User: The surface this minibinder covers is mostly loop, with parts of helices and strands, on a putative bacterial polyphosphate glucokinase. What does it offer a binder?

Target sequence: MNLFGVDIGGSGIKGAPVDLDRGELTQERHKVLTPHPATPDAVADGVVEVVRHFDWSGPVGITFPGVVTSGVTRTAANVDKGWVDQDAARLLSERLGGAPVTVLNDADAAGVAEMTFGAGRGRKGTVMMLTLGTGIGSAVFIDGRLVPNTELGHLELHGHEAEKHASTRAKEDEDLSWPHWARRVQKYLAHLEMLFSPELFIIGGGVSRKADKFLPQIEGVRAEIVPAELQNNAGIVGAAMAAASR

Starting binder sequence: MTIEELAKTFRRLLDEVLKSVKRKGYLSESNQIIINTFEEIMAVKKDLGFNVSKLENLVKEAEEEIKRLS

In silico complex, binder last:
Amino acid sequence: MNLFGVDIGGSGIKGAPVDLDRGELTQERHKVLTPHPATPDAVADGVVEVVRHFDWSGPVGITFPGVVTSGVTRTAANVDKGWVDQDAARLLSERLGGAPVTVLNDADAAGVAEMTFGAGRGRKGTVMMLTLGTGIGSAVFIDGRLVPNTELGHLELHGHEAEKHASTRAKEDEDLSWPHWARRVQKYLAHLEMLFSPELFIIGGGVSRKADKFLPQIEGVRAEIVPAELQNNAGIVGAAMAAASR
Amino acid sequence: MTIEELAKTFRRLLDEVLKSVKRKGYLSESNQIIINTFEEIMAVKKDLGFNVSKLENLVKEAEEEIKRLS
């Protein structure tokens, strides 16, 4: 069964049809730049362009970089404030000619994909996927069940929001070496382990392609730590999966 | 994680949250995230058939005290 996934990110809006039996894109993804400002209407234009690139008219799953409940976007930390309390599922459905739209948090989507087709497959207990990028996204699973909208990147650690020190953006902005940044990630994972006792951390985001440069340096964390397997496609796959289970 | 292990974690961390609220006079965004996550964990555990009443009581008591201190 094929469904369509769209991943709304800080730099791009990306989408493709997905083979839900294999957890794979059926065509090369299409990307448009995320508008600035990232207002609901401007982002919706980008989503429509991505979906119509494939002549797709069926159901669409769409990730959002914030809290989503019942199709409504509740937070807007890194997008236009017009997203706060926006009925995103209805807005996007109307712009797509009435196609059914499912909206969920971007990290949750990536985590669902990894738990089904990737690094989390077959794992029980508490599993945490962390997407390291502009900020830190989190997806928490208990015996395969998603604990939605956790937003653990915004936790305070040593007087600062964790994502301001341990995100990939923080590494880039401060020109941190891999060992220095690995120690910041280490502190964050140790803190999460203290709070939630996960058995597994799955590390996603673009930087996970460079996992060998920093994951082996993390010490003092008892949970297993692995890189995400679906890489840049996890959000698209997870969004398409969400459209199937509506 | 068992319900008993979660209860110990909830007690410890909610005590720290209450200390922070007492010092600051308001619930920080970070501490709200911790409470929200505990509530979601409880919901998942309840859906899986576990008795979460101990956890619910810990959070309820903490939330009432936060309101009083804020």
């Amino acid at each position: 069964m094929n469904l369509f996934g769209v991943d709304i990110g800080g730099s791009g809006i990306k989408g493709a049809p997905v083979d839900l039996d294999r957890g794979e894109l059926t065509q090369e993804r299409h990307k448009v730049l995320t508008p600035h400002p990232a207002t609901p209407d401007a982002v919706a234009d980008g989503v429509v362009e991505v979906v119509r690139h494939f002549d797709w008219s069926g159901p669409v799953g769409i990730t959002f970089p914030g809290v989503v409940t019942s199709g409504v976007t509740r937070t807007a930390a890194n997008v236009d404030k017009g997203w706060v309390d926006q009925d995103a599922a209805r807005l996007l459905s109307e712009r797509l000619g009435g196609a059914p739209v499912t909206v969920l948090n971007d990290a949750d989507a990536a985590g669902v994909a990894e738990m089904t087709f990737g690094a989390g497959r077959g794992r029980k207990g508490t599993v945490m996927m962390l997407t390291l990028g502009t900020g830190i996204g989190s997806a928490v699973f208990i015996d395969g069940r998603l604990v939605p909208n956790t937003e653990l990147g915004h936790l305070e650690l040593h007087g600062h929001e964790a994502e301001k020190h341990a995100s990939t953006r923080a590494k880039e902005d401060e020109d941190l070496s891999w060992p220095h940044w690995a120690r910041r990630v280490q502190k964050y994972l140790a803190h999460l382990e203290m709070l939630f006792s996960p058995e597994l951390f799955i590390i996603g985001g673009g930087v996970s392609r460079k996992a060998d440069k920093f994951l082996p340096q993390i010490e003092g964390v008892r949970a297993e730590i692995v890189p995400a397997e679906l890489q840049n496609n996890a959000g698209i796959v997870g969004a398409a999966m969400a459209a199937a289970s509506r | 994680m068992t319900i008993e292990e979660l209860a110990k974690t909830f007690r410890r961390l909610l005590d720290e949250v209450l200390k922070s609220v007492k010092r600051k006079g308001y619930l920080s965004e970070s501490n709200q995230i911790i409470i929200n996550t505990f509530e979601e964990i409880m919901a998942v555990k309840k859906d899986l058939g576990f008795n979460v009443s101990k956890l619910e009581n810990l959070v309820k008591e903490a939330e009432e005290e936060i309101k009083r201190l804020s």

Model: It offers hydrophobic side chains, including target I142, V147, L155, L195 and F196, alongside charged ones such as target R145 and E156. The binder lays its second helix across them, with support from the first. All structures and changes in binding discussed here are computed, and none has been checked by measurement. Each design is compared with the reference, the best binder up to that point.

User: What does K67L do to the binder?

Model: The predicted effect is neutral, so the start remains the reference. Position 67 lies in the third helix, where neither lysine nor leucine makes lasting contact with the target.

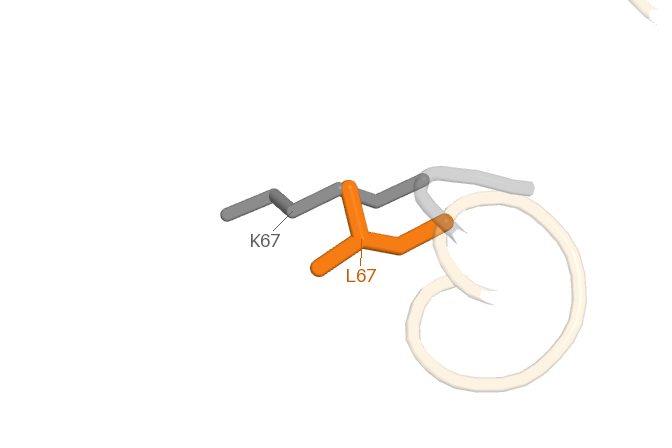
K67L is shown with the old side chain gray and the new one orange; target residues, blue in close-ups, are too distant to appear here. Dashes in these pictures mark polar contacts in a single prediction; the text counts only contacts that most of the models share.

User: And S30L?

Model: It is expected to reduce affinity sharply and is dropped. Binder S30, in the second helix, nestles against target L155 and E156 and hydrogen-bonds to the latter's backbone. Leucine cannot form that bond and may be too bulky, but the variant cannot be placed reliably on the target, so its contacts are unknown.

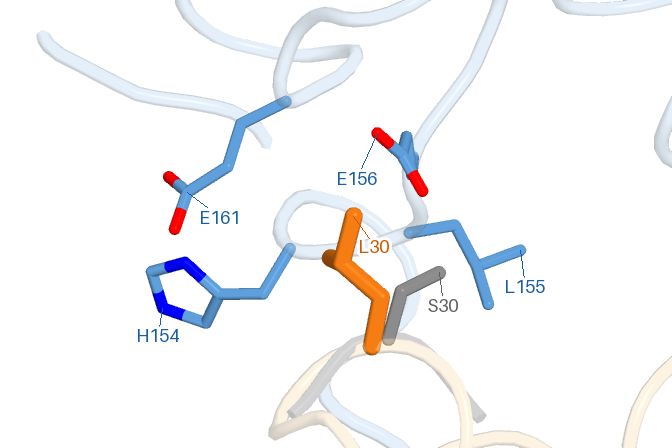
S30L is overlaid on the earlier design's pose, beside target H154, L155, E156 and E161.

User: How does M1V/E40Q fare?

Model: The predicted effect is positive, making this the reference. At the binder's N-terminus, M1 rests on target F196 and S197, whereas V1 meets target G125 and forms a backbone hydrogen bond with target D143. In the second helix, Q40 keeps glutamate's contact with target V147 but loses target P148, and binder K45 gains a salt bridge to target D143. The relocated terminus may help, though neither substitution is tested alone.

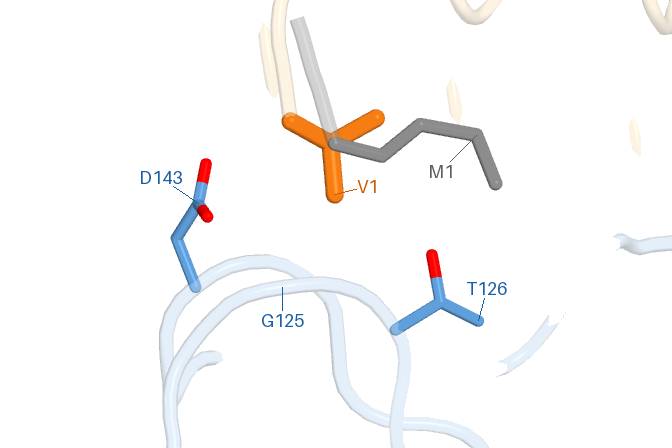
M1V is shown near target G125, T126 and D143, with the old binder overlaid on the new pose.

User: What about K24S?

Model: Predicted affinity is about the same, and K24 stays. Serine removes a salt bridge from the first helix to target E156, and binder I41 loses contact with target F196. The bridge seems to contribute little, perhaps because water competes for both charges.

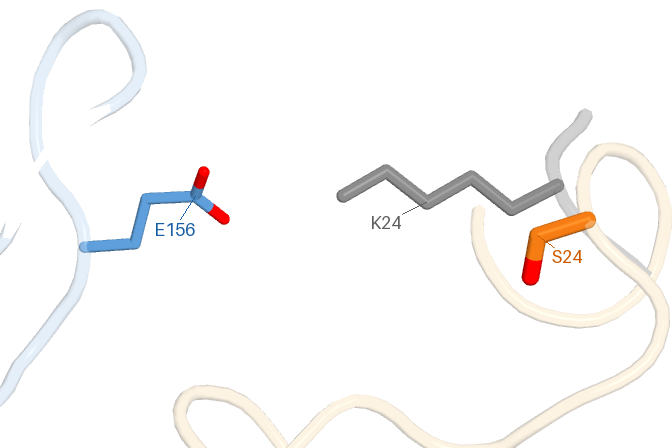
K24S is shown beside target E156.

User: What happens with L48E?

Model: It is expected to enhance affinity and is carried forward. Leucine in the second helix leans on target R145; glutamate preserves that contact and adds a salt bridge. Binder V1 also picks up target I142, and binder Q40 reaches target P148, while binder F38 and I41 lose their packing against target F196. Complementing the arginine's charge plausibly outweighs those losses.

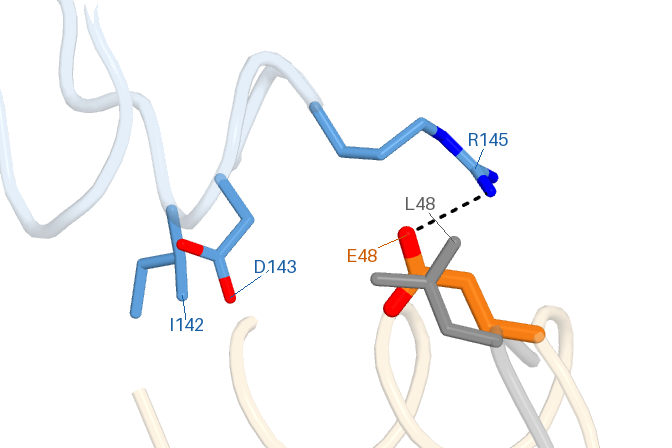
L48E is shown with target I142, D143 and R145.

User: And T37S?

Model: The predicted effect is strongly negative, so T37 stays. Threonine, midway along the second helix, sits against target F196, while serine only grazes target V147 and T150. Binder T9 gains target F196 and binder I33 gains target E151, but binder S30 and I33 both lose packing against target L155, and S30 against target E156 too. Threonine's methyl group may help seat the whole helix.

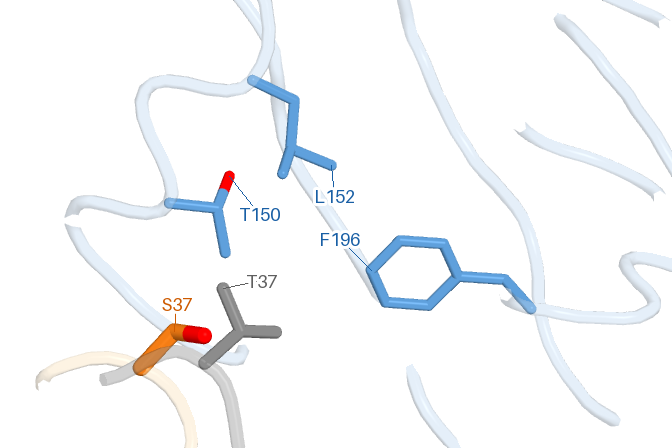
T37S is shown with target T150, L152 and F196.

User: What does Q40K do?

Model: It leaves predicted affinity essentially unchanged and is not adopted. Glutamine touches target P148, whereas lysine hydrogen-bonds to the backbone of target P148 and N149. Those bonds may only repay the cost of ordering and desolvating a flexible, charged side chain.

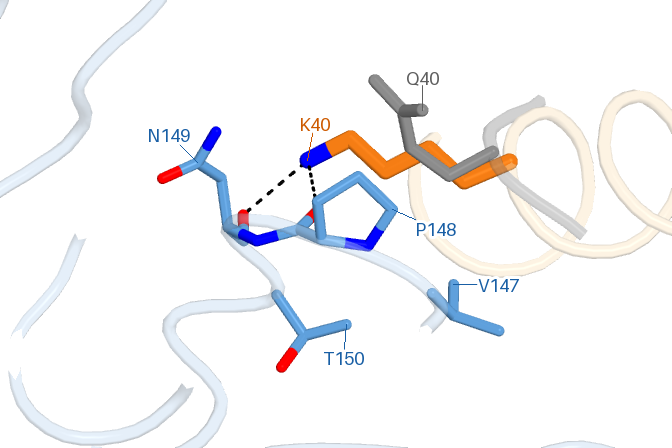
Q40K is shown with target V147, P148, N149 and T150.

User: And Q40S?

Model: The predicted effect is neutral, and the reference stands. Serine merely brushes target V147 and P148, suggesting that glutamine's closer contact with the proline is dispensable.

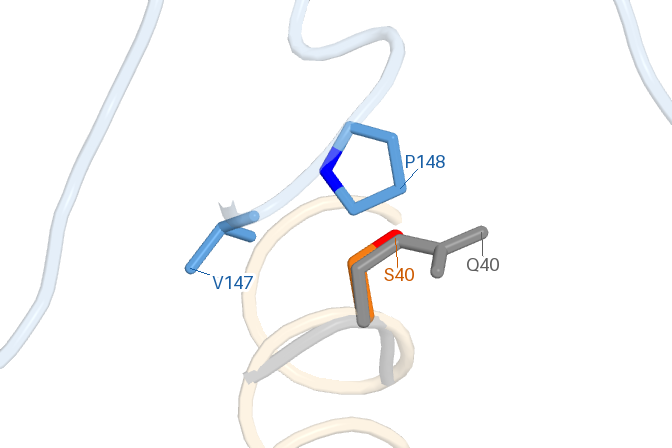
Q40S is shown with target V147 and P148.

User: How about E16Y/Q40K?

Model: This design is expected to enhance affinity and becomes the reference. Binder E16, in the first helix, has no stable partner, but tyrosine lies against target H191, M194 and L195. Binder K40 again bonds to the backbone of target P148 and N149. Since Q40K alone is neutral, the gain probably comes from the ring covering this largely hydrophobic patch, although the two could cooperate.

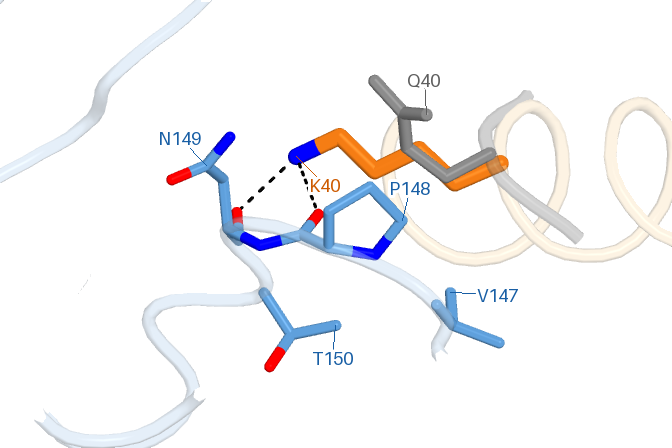
Q40K, from E16Y/Q40K, is shown with target V147, P148, N149 and T150.

User: What comes of S30I?

Model: Its predicted effect is negative, so it is set aside. Isoleucine still touches target L155 and E156 but lacks serine's hydrogen bond to the backbone, which extra hydrophobic bulk apparently cannot replace.

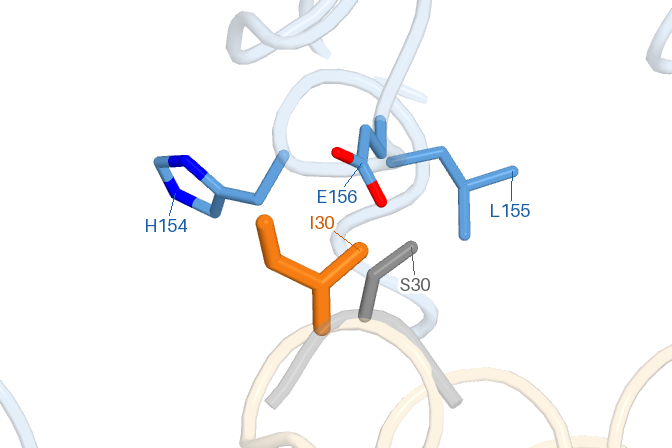
S30I is shown with target H154, L155 and E156.

User: And S30E?

Model: This is also expected to reduce affinity, and S30 stays. Glutamate keeps the packing and hydrogen-bonds to target H191, but gives up the backbone bond and brings a negative charge near target E156. Binder I41 also loses target I142. Repulsion may contribute, yet leucine, isoleucine and glutamate together suggest a need for serine's small size and hydroxyl.

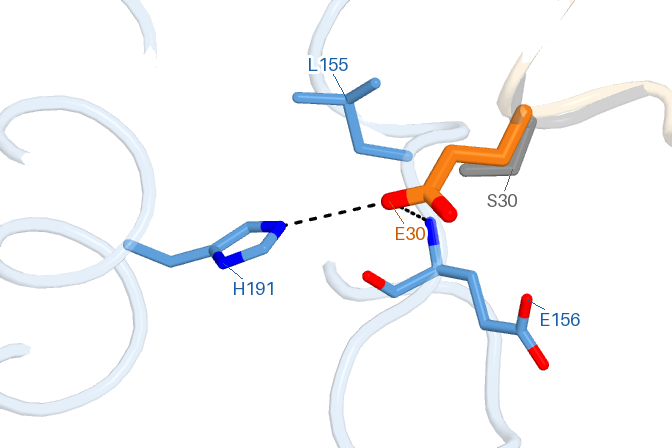
S30E is shown with target L155, E156 and H191.

User: What does F38W do?

Model: No appreciable change in affinity is predicted, so F38 is retained. This second-helix phenylalanine only skims target F196, and tryptophan finds no lasting contact, so the larger ring adds nothing evident.

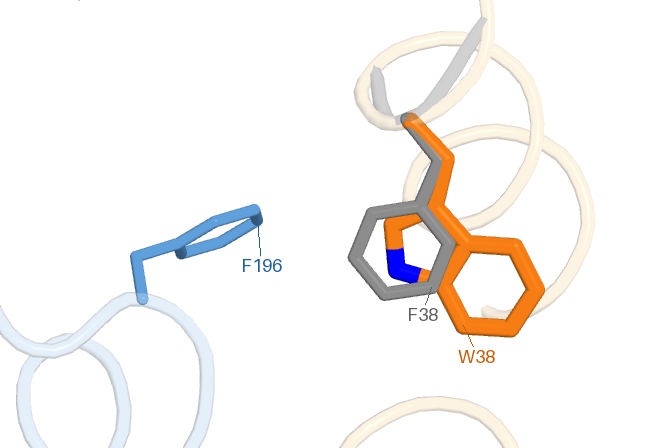
F38W is shown beside target F196.

User: What about E29K?

Model: The predicted effect is positive, and K29 joins the reference. Neither residue at this second-helix position contacts the target steadily, though binder T37 gains contact with target L152. Direct contacts do not explain the result. Relief of repulsion is possible, since binder E29 lies near target E161 in the starting complex.

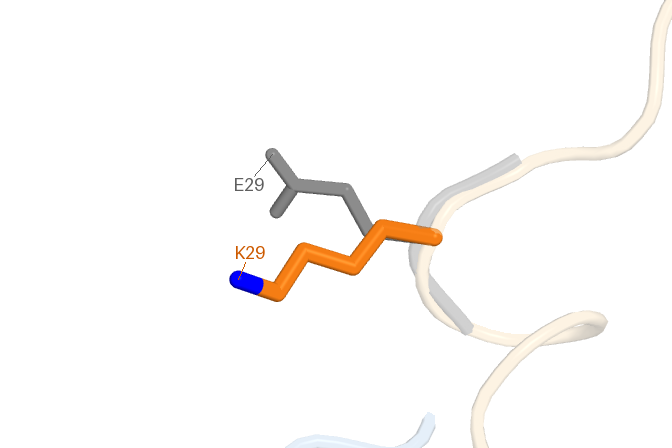
E29K is shown with no target residue near enough to draw.

User: And R12M?

Model: Predicted affinity holds level, and R12 stays. From the first helix, arginine touches target M194 and hydrogen-bonds to its backbone and to target S197, while methionine scarcely reaches target M194. The contacts do not explain why losing these bonds costs so little.

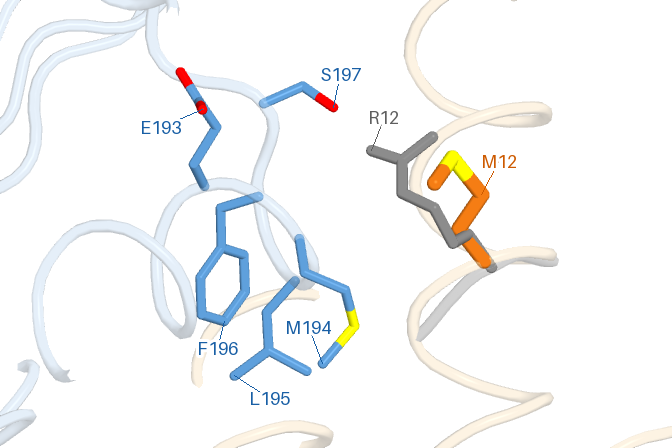
R12M is shown with target E193, M194, L195, F196 and S197.

User: How does T9E/Y16I fare?

Model: The pair is expected to reduce affinity and is not kept. In the first helix, position 9 trades packing against target F196 for a hydrogen bond to target S197. Isoleucine just grazes target M194, where tyrosine covers target H191, M194 and L195. Binder R12 swaps its bond with target S197 for one to the backbone of target L195, and binder K29 gains a salt bridge to target E161. Binder I34 and T37 lose target L155 and L152, respectively. Lost hydrophobic packing probably outweighs the new polar contacts, but neither substitution can be blamed alone.

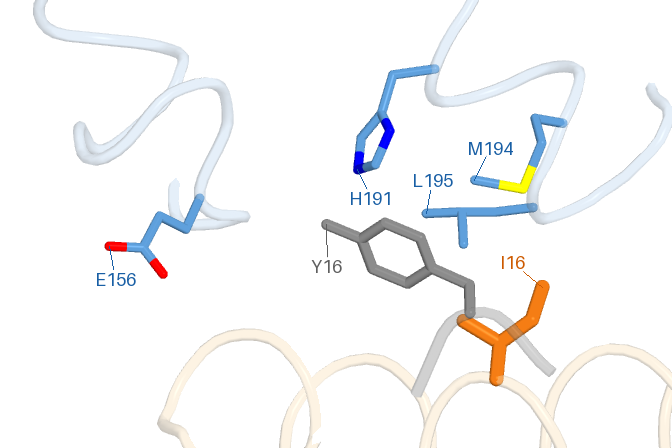
Y16I is shown with target E156, H191, M194 and L195.

User: What happens with V1M/R23K?

Model: Here the predicted effect is negative, leaving the reference in place. Methionine keeps the backbone hydrogen bond to target D143 but loses valine's contacts with target G125 and I142, and binder T37 loses target L152. First-helix position 23 has no steady partner with either residue, so V1M is the likelier cause, though it is not isolated.

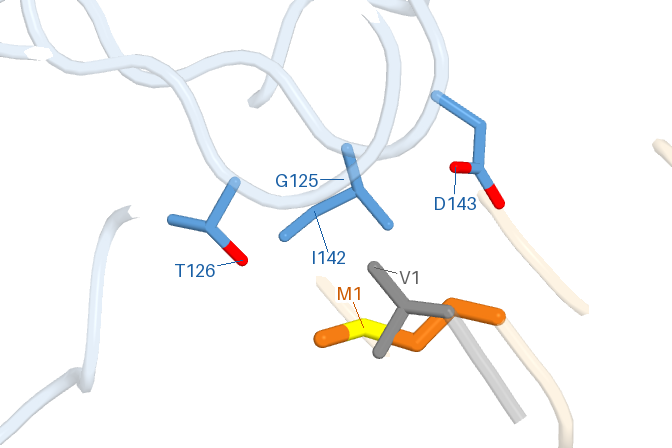
V1M is shown with target G125, T126, I142 and D143.

User: And I33E?

Model: It is expected to reduce affinity, so I33 stays. Isoleucine in the second helix rests against target H154 and L155. Glutamate keeps the leucine contact but exchanges the histidine for target E151, hydrogen-bonding to its backbone. Binder V1 gains packing against target D143, while binder T37 loses target L152. Partly burying a charge probably costs more than the new bond returns.

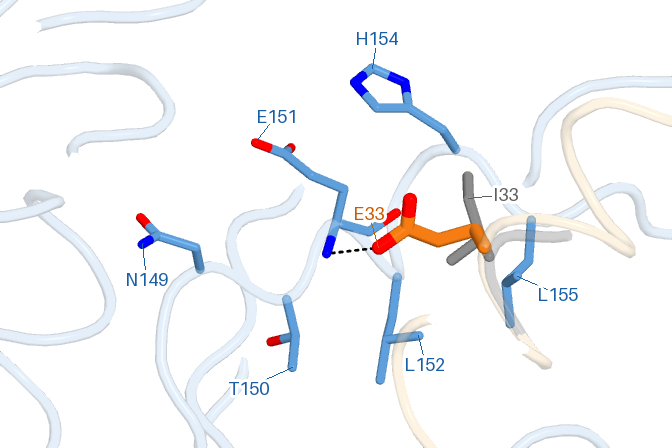
I33E is shown with target N149, T150, E151, L152, H154 and L155.

User: Which design is best overall?

Model: The one carrying M1V/E16Y/E29K/E40K/L48E relative to the start. Together these substitutions are expected to enhance affinity greatly, and the interface is modelled with confidence.

Its sequence: VTIEELAKTFRRLLDYVLKSVKRKGYLSKSNQIIINTFEKIMAVKKDEGFNVSKLENLVKEAEEEIKRLS

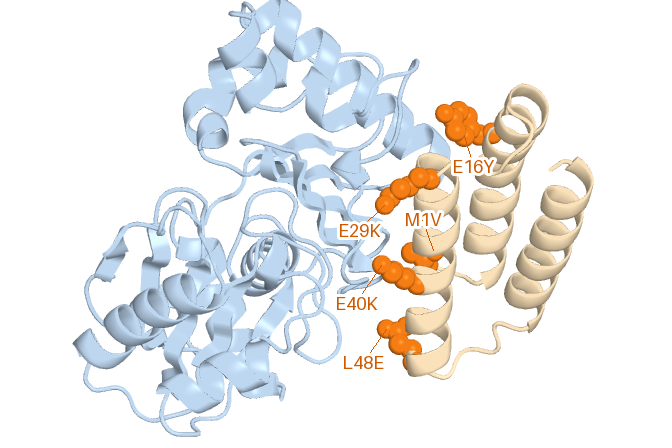
The final complex is shown with the target pale blue, the binder pale orange and side chains that differ from the start as orange spheres.

User: What does this target want from a binder?

Model: The predictions favor a closely seated second helix. That means a small hydrogen-bonding serine at binder position 30 against the backbone of target E156, a hydrophobic isoleucine at 33 against target H154 and L155, and threonine at 37 against target L152 and F196. Binder L13, I34, I41 and V44 extend the hydrophobic face, though no variant tests them.

Around that core, they favor tyrosine at binder position 16 over target H191, M194 and L195, glutamate at 48 beside target R145, lysine over glutamate at 29, and probably valine at 1. Binder positions 12, 24, 38, 40 and 67 tolerate the replacements tried. The predictions argue against enlarging position 30, trimming 37 to serine, or giving up hydrophobic packing for an acidic side chain at 33, even when it brings a new hydrogen bond.